Mutating a minibinder against a Chloroflexota SWIM zinc finger protein

The binder covers a largely helical surface of its target, a SWIM zinc finger family protein from Chloroflexota. Aromatic and aliphatic side chains fill the middle of this surface, with charged residues and accessible backbone groups around it. The binder has 89 residues and meets the target mainly through its third helix.

Target sequence: MLREMTVSNRAHDLAAFMPIVRRAMRGLVDVRAGGYVVEETIPGTFRVVNAHTGRDYAVQYYERAGIWTCDCPDFRHRHLPLCKHIVMVWSSGLVNDEGVPRSCEPPF

Starting binder sequence: DIYKLYKKKFEEFEEQIEPLYKEVMNSKKVSKKAKKELAKNFNSFKKSIKKLKNKKSELFLAFFSMFRLVNVLLDIAESNPDFKFDFLV

Predicted structure:
Amino acid sequence: MLREMTVSNRAHDLAAFMPIVRRAMRGLVDVRAGGYVVEETIPGTFRVVNAHTGRDYAVQYYERAGIWTCDCPDFRHRHLPLCKHIVMVWSSGLVNDEGVPRSCEPPF
Amino acid sequence: DIYKLYKKKFEEFEEQIEPLYKEVMNSKKVSKKAKKELAKNFNSFKKSIKKLKNKKSELFLAFFSMFRLVNVLLDIAESNPDFKFDFLV
Repeated sequence: MLREMTVSNRAHDLAAFMPIVRRAMRGLVDVRAGGYVVEETIPGTFRVVNAHTGRDYAVQYYERAGIWTCDCPDFRHRHLPLCKHIVMVWSSGLVNDEGVPRSCEPPF
Repeated sequence: DIYKLYKKKFEEFEEQIEPLYKEVMNSKKVSKKAKKELAKNFNSFKKSIKKLKNKKSELFLAFFSMFRLVNVLLDIAESNPDFKFDFLV
């Protein structure tokens, strides 16, 4: 019982982490293939558009907290702070090497 | 503690990447510019894991750094077909 529960918990934890990583990896592939358009509409707010369906998603950076959100169903229903749309913004050139939108950098 | 779980997972990912990192750095076919970029992003990822303690912002930094590293590896794979990064399917 206890050994079986411990093994199940480890398998569950690993399985949960890797599927999210793989999903985000597909985001990188899709951006490279030209399947999505990323634009910053105002500082710290991004629109991610699926070029095939025309659906769009809002990605938000919260400068005070240093966190990211997305309004997609995948992000809203997960306990992890990650979806492929956030990854697409991160890979867009609109975000600096510290993970901060260039528009949100200090003026000096 | 959920942050300790994430930190362990990032460390496991780093361990899986390290042999690949060394193979790329030892290759004569990979450009010096690509090696510089890979080294920079690998080091940033390692630093982000060390900083990850108990804040959501630290978790975002670790994920950000991991995906920057993966993005550099994808660039290298596109320029060097001999490298196969199967975990990046």

None of these binders has been made or tested, so all structures and binding effects are predictions. Each variant adds mutations to the working design, the best binder so far.

The first variant changes lysine 9 to glutamine and phenylalanine 60 to tyrosine, which is predicted to leave the binder holding the target more tightly. In helix 3, Tyr60 keeps the old ring's contacts with target Ile67, Trp68, Pro81 and Trp90, and adds hydrogen bonds to the backbone of Trp68 and Pro81. In helix 1, Gln9 touches target Phe17 as the lysine does. The new hydroxyl plausibly helps, though neither mutation is tried alone. Both are carried forward.

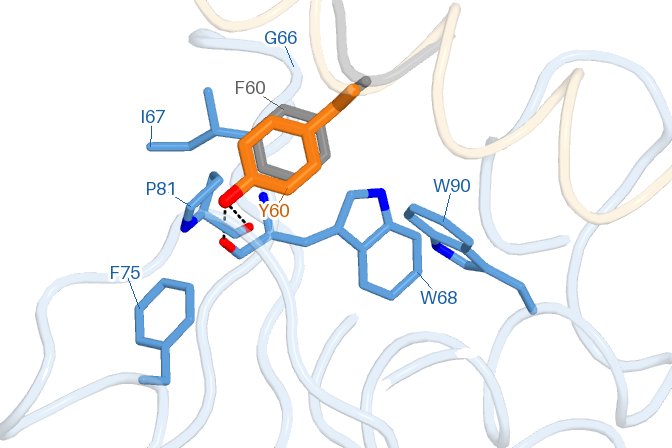
Phenylalanine 60 to tyrosine near target Trp68 and Pro81, with the old side chain gray, the new one orange and target residues blue. Dashes in these pictures mark polar contacts in a single prediction; the text counts only contacts that most of the models share.

Once phenylalanine 10 goes to methionine, glutamine 16 to phenylalanine and aspartate 82 to glutamate, the binder is expected to grip more loosely than the working design. Phe16 finds target Arg10, Ala11 and Leu14, but Met10 and Glu82 only graze the target. The binder shifts, and its residues 6, 9, 10 and 63 all lose target Phe17, which may outweigh the gain. The mutations are dropped.

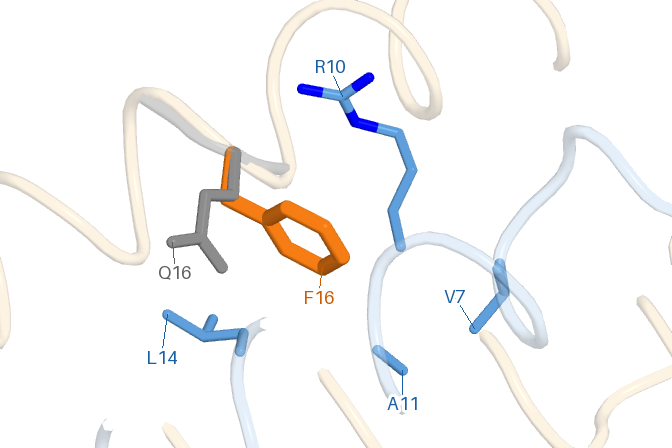
Glutamine 16 to phenylalanine near target Arg10, Ala11 and Leu14, with the old binder laid onto the new pose.

Against the working design, a variant taking lysine 56 to tyrosine, tyrosine 60 to isoleucine, leucine 61 to methionine and phenylalanine 87 to leucine ranks about equally for predicted binding. Ile60 lacks the hydrogen bonds and retains only target Trp90, while Tyr56 reaches target Pro81 and Met61 settles against target Glu98. These gains may offset the missing ring. None is kept.

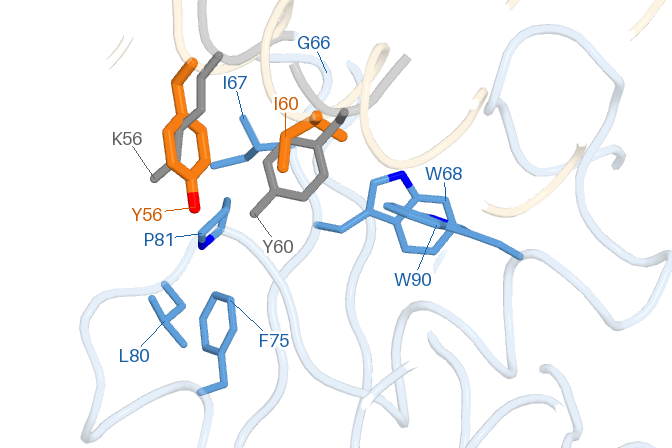
Tyrosine 60 to isoleucine and lysine 56 to tyrosine near target Ile67, Pro81 and Trp90.

Changing phenylalanine 67 to methionine and leucine 88 to tryptophan is predicted to weaken binding. Met67 keeps target Trp90 and gains Leu28 but leaves Ala24, Met25, Leu82 and Val87. In the binder's terminal loop, Trp88 loses the leucine's hold on target Met25 and Val29, and the pose moves. Poorer hydrophobic coverage may be responsible, and both mutations are discarded.

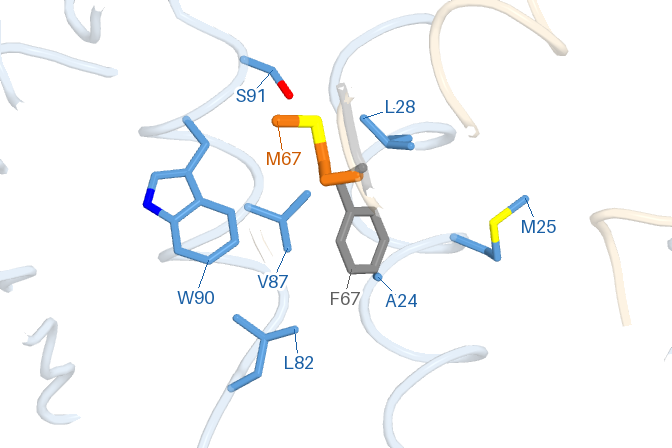
Phenylalanine 67 to methionine near target Met25, Leu28 and Trp90.

With glutamate 12 changed to alanine, leucine 59 to isoleucine, phenylalanine 63 to tyrosine and leucine 74 to methionine, the modelled grip tightens. Ala12 trades a salt bridge with target Arg10 for contact with Leu14, while binder Glu11 takes up that bridge and binder Phe13 reaches target Phe17 and Met18. Tyr63 adds target Pro81, Met74 adds target Val29, and Ile59 makes no lasting contact. Better seating of helix 1 is one possible explanation. All four enter the working design.

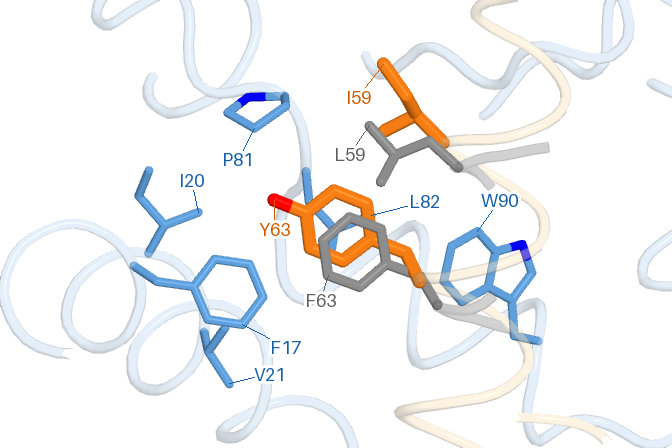
Phenylalanine 63 to tyrosine and leucine 59 to isoleucine near target Phe17, Pro81 and Trp90.

Compared with this design, a variant taking glutamine 9 to asparagine, alanine 12 to tyrosine, tyrosine 60 to glutamate and phenylalanine 87 to leucine ranks far lower for predicted binding. Glu60 keeps the hydrogen bond to target Trp68 but loses Pro81 and Trp90, and its charge probably suits these nonpolar neighbours poorly. Asn9 stays on target Phe17, but Tyr12 leaves target Leu14, Leu87 disengages, and binder Phe13 loses target Phe17 and Met18. The variant is set aside.

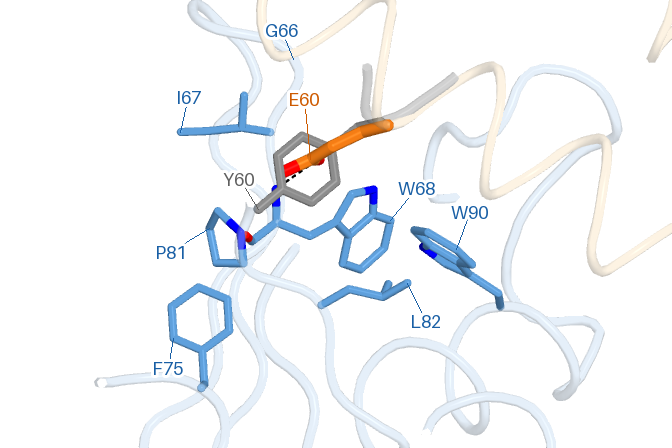
Tyrosine 60 to glutamate near target Ile67, Trp68 and Pro81.

Mutating serine 57 to arginine and valine 70 to isoleucine is expected to leave binding about as tight. Arg57 keeps target Gly66, adds Ala65 and hydrogen bonds to the backbone of Arg64. Ile70, like valine, lies against target Met25 and Leu28. The extra contacts bring no evident benefit, and neither mutation is retained.

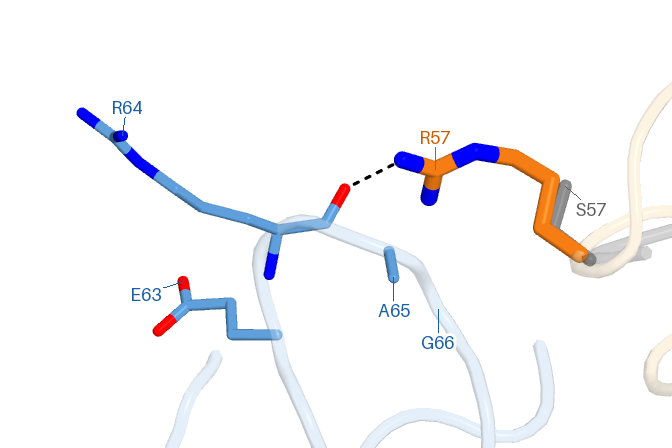
Serine 57 to arginine near target Arg64, Ala65 and Gly66.

Once glutamate 11 goes to aspartate, leucine 61 to lysine, valine 70 to alanine and aspartate 75 to glutamate, the predicted grip is far looser. Asp11 loses the salt bridge to target Arg10 and Glu75 the one to target Arg32, suggesting that length matters even when charge is conserved. The smaller Ala70 no longer reaches target Leu28, and Lys61 finds no partner. The working design stands.

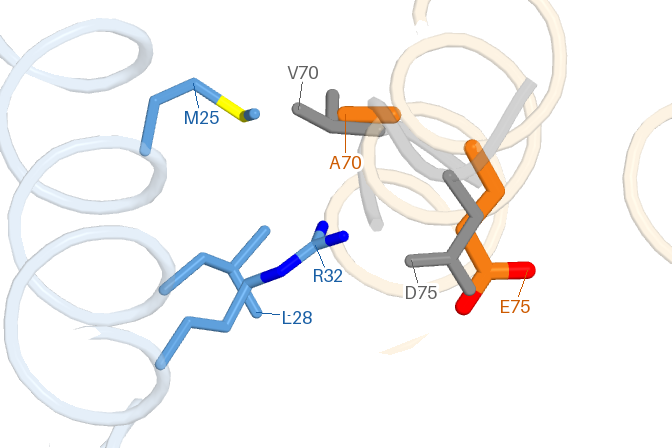
Valine 70 to alanine and aspartate 75 to glutamate near target Met25, Leu28 and Arg32.

Set beside the working design, a variant taking alanine 12 to leucine, glutamate 15 to tyrosine and phenylalanine 64 to leucine ranks far lower for computed binding. Leu12 and Tyr15 sit clear of the target, giving up its Leu14 and a salt bridge to its Arg10. Leu64 covers less of a target loop than the ring does, losing Val95 and Asp97. The binder also shifts, so the cause is hard to place. All three are dropped.

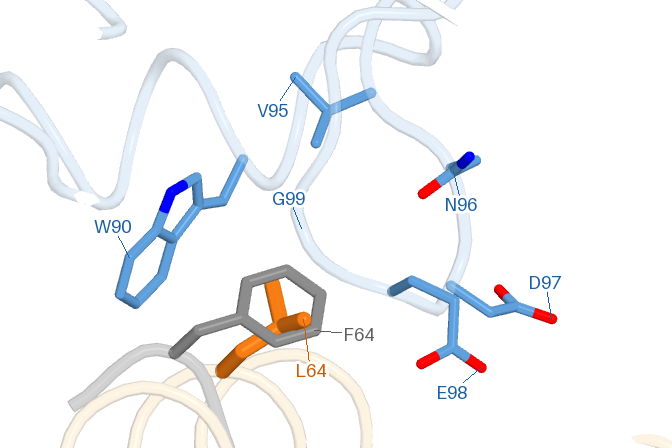
Phenylalanine 64 to leucine near target Trp90, Val95 and Asp97.

Changing lysine 40 to aspartate and phenylalanine 87 to tryptophan is predicted to leave binding much the same. In helix 2, Asp40 loses the salt bridge to target Asp97, which may be dispensable because binder Arg68 also engages that residue. Trp87 exchanges a backbone hydrogen bond with target Arg22 for contact with Met18. Neither is kept.

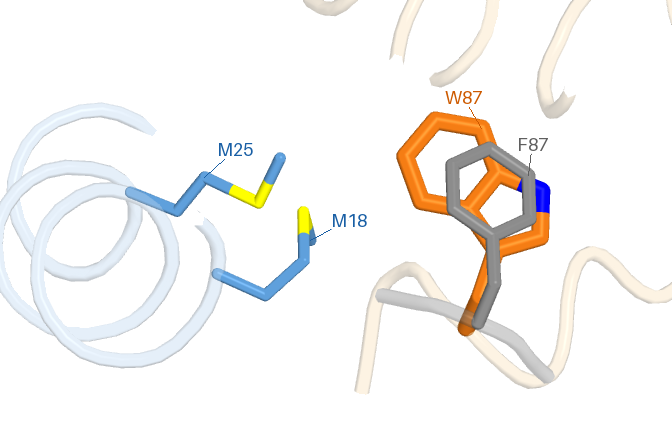
Phenylalanine 87 to tryptophan near target Met18 and Met25.

With asparagine 71 changed to glutamine and leucine 88 to methionine, the binder is expected to grip about as tightly as before. Gln71 keeps the backbone hydrogen bond with target Arg32 but loses the other one, while Met88 spreads from target Met25 to Arg26 and Val29. Loss and gain may cancel, and the working design is unchanged.

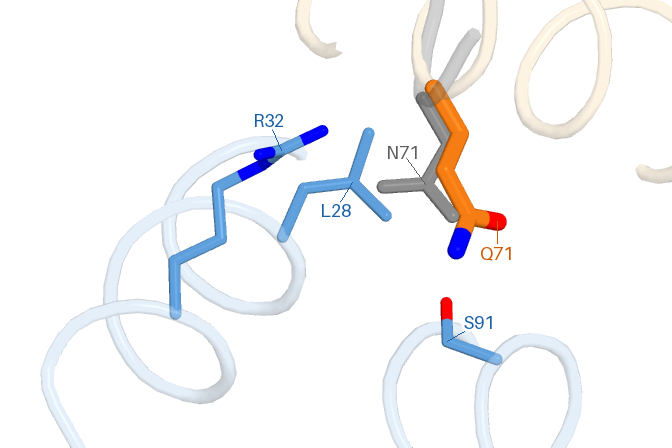
Asparagine 71 to glutamine near target Leu28 and Arg32.

A variant taking phenylalanine 13 to methionine and tyrosine 63 to tryptophan ranks about level with the working design for predicted binding. Met13 preserves the contacts with target Phe17 and Met18, and Trp63 gains target Ile20 and Val21 at the cost of Pro81. A larger ring shows no advantage in this pairing, and neither mutation goes forward.

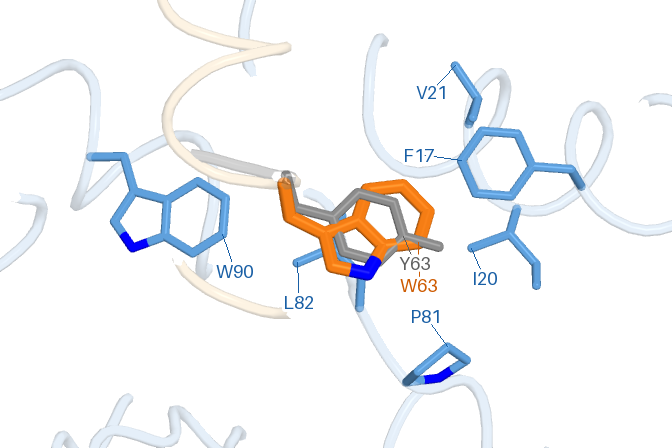
Tyrosine 63 to tryptophan near target Phe17, Ile20 and Val21.

Mutating tyrosine 63 to leucine, phenylalanine 64 to tyrosine and asparagine 71 to serine is predicted to tighten binding. Tyr64 keeps the ring's contacts and adds a hydrogen bond to the backbone of target Asn96. Leu63 retains only target Pro81 and Trp90, Ser71 preserves the bonds to target Arg32, and helix 1 gains contacts with target Asp13, Leu14 and Ala16. Either the hydroxyl or closer seating allowed by the smaller leucine could contribute. All three are carried forward.

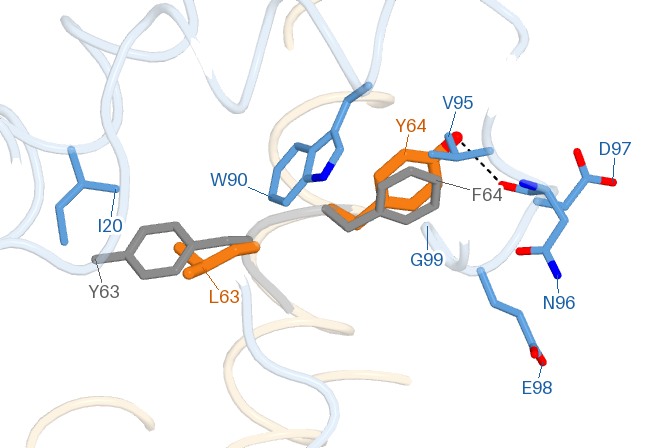
Phenylalanine 64 to tyrosine and tyrosine 63 to leucine near target Trp90 and Asn96.

Once glutamate 15 goes to glycine, leucine 63 to aspartate, valine 70 to isoleucine and leucine 88 to methionine, the modelled grip is far looser. Asp63 loses target Pro81 and puts a charge against target Trp90, where shedding water is probably costly. Gly15 removes a salt bridge to target Arg10 and may destabilize helix 1. The pose shifts, with Ile70 against target Met25 and Leu28 and Met88 out of contact. The variant is discarded.

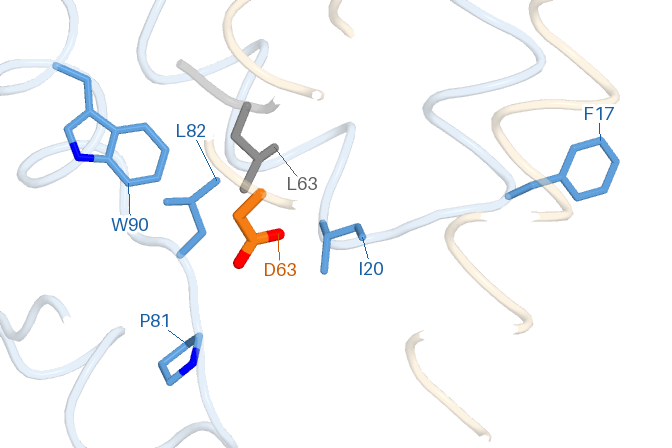
Leucine 63 to aspartate near target Phe17, Pro81 and Trp90.

Against the working design, a variant taking alanine 12 to isoleucine, leucine 61 to histidine and serine 71 to aspartate ranks far lower for predicted binding. His61 gains a hydrogen bond to target Glu98 and Asp71 a salt bridge to target Arg32, so these contacts do not explain the fall. Ile12, however, loses target Arg10 and Leu14, and binder Gln9 and Glu15 also lose contacts, hinting that bulk here unsettles helix 1. None is kept.

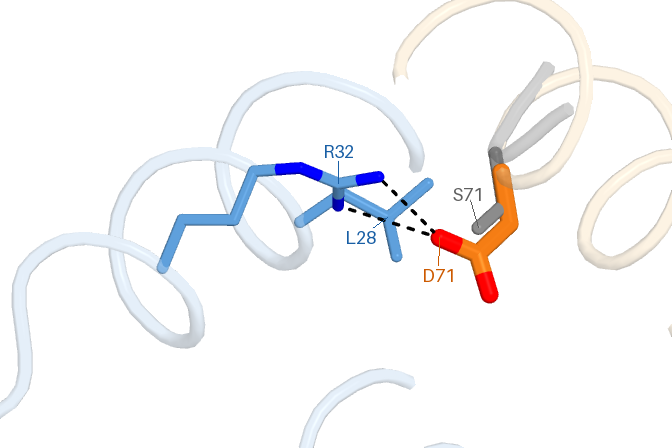
Serine 71 to aspartate near target Leu28 and Arg32.

Changing tyrosine 64 to phenylalanine and phenylalanine 67 to alanine is expected to leave binding about as tight. Phe64 loses the hydrogen bond to target Asn96, and Ala67 keeps only target Trp90, while binder Val70 gains target Leu28. The contacts do not explain why so much can be removed, and the result casts doubt on the need for either the hydroxyl at 64 or the ring at 67. The working design stays.

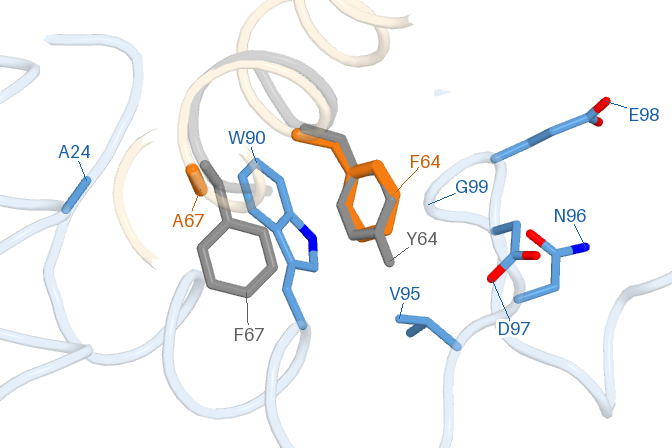
Tyrosine 64 to phenylalanine and phenylalanine 67 to alanine near target Ala24, Trp90 and Asn96.

The best design overall carries Gln9, Ala12, Ile59, Tyr60, Leu63, Tyr64, Ser71 and Met74. It is predicted to bind far better than the start, and its interface is modelled with confidence.

Final binder sequence: DIYKLYKKQFEAFEEQIEPLYKEVMNSKKVSKKAKKELAKNFNSFKKSIKKLKNKKSEIYLALYSMFRLVSVLMDIAESNPDFKFDFLV

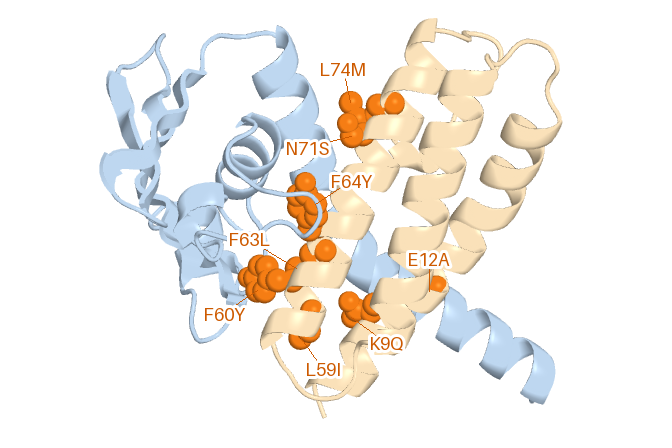
The final complex, with the target pale blue, the binder pale orange and side chains that differ from the start as orange spheres.

The predictions favor a binder whose third helix surrounds target Trp90 with uncharged, largely hydrophobic side chains. Tyrosines at binder positions 60 and 64 combine ring packing with hydrogen bonds to target backbone, though neither hydroxyl proves indispensable. Leucine suffices at 63, and valine or isoleucine fits at 70. At the edges, binder Glu15 pairs with target Arg10, binder Arg68 with target Asp97, and binder Ser71, Asp75 and Glu78 with target Arg32. On helix 1, the predictions favor a small residue at 12 and hydrophobic ones at 10 and 13, against target Phe17. They disfavor acids at 60 and 63, bulky residues at 12 and loss of the salt bridges made by Glu15 and Asp75, although each warning comes from mutations made in combination.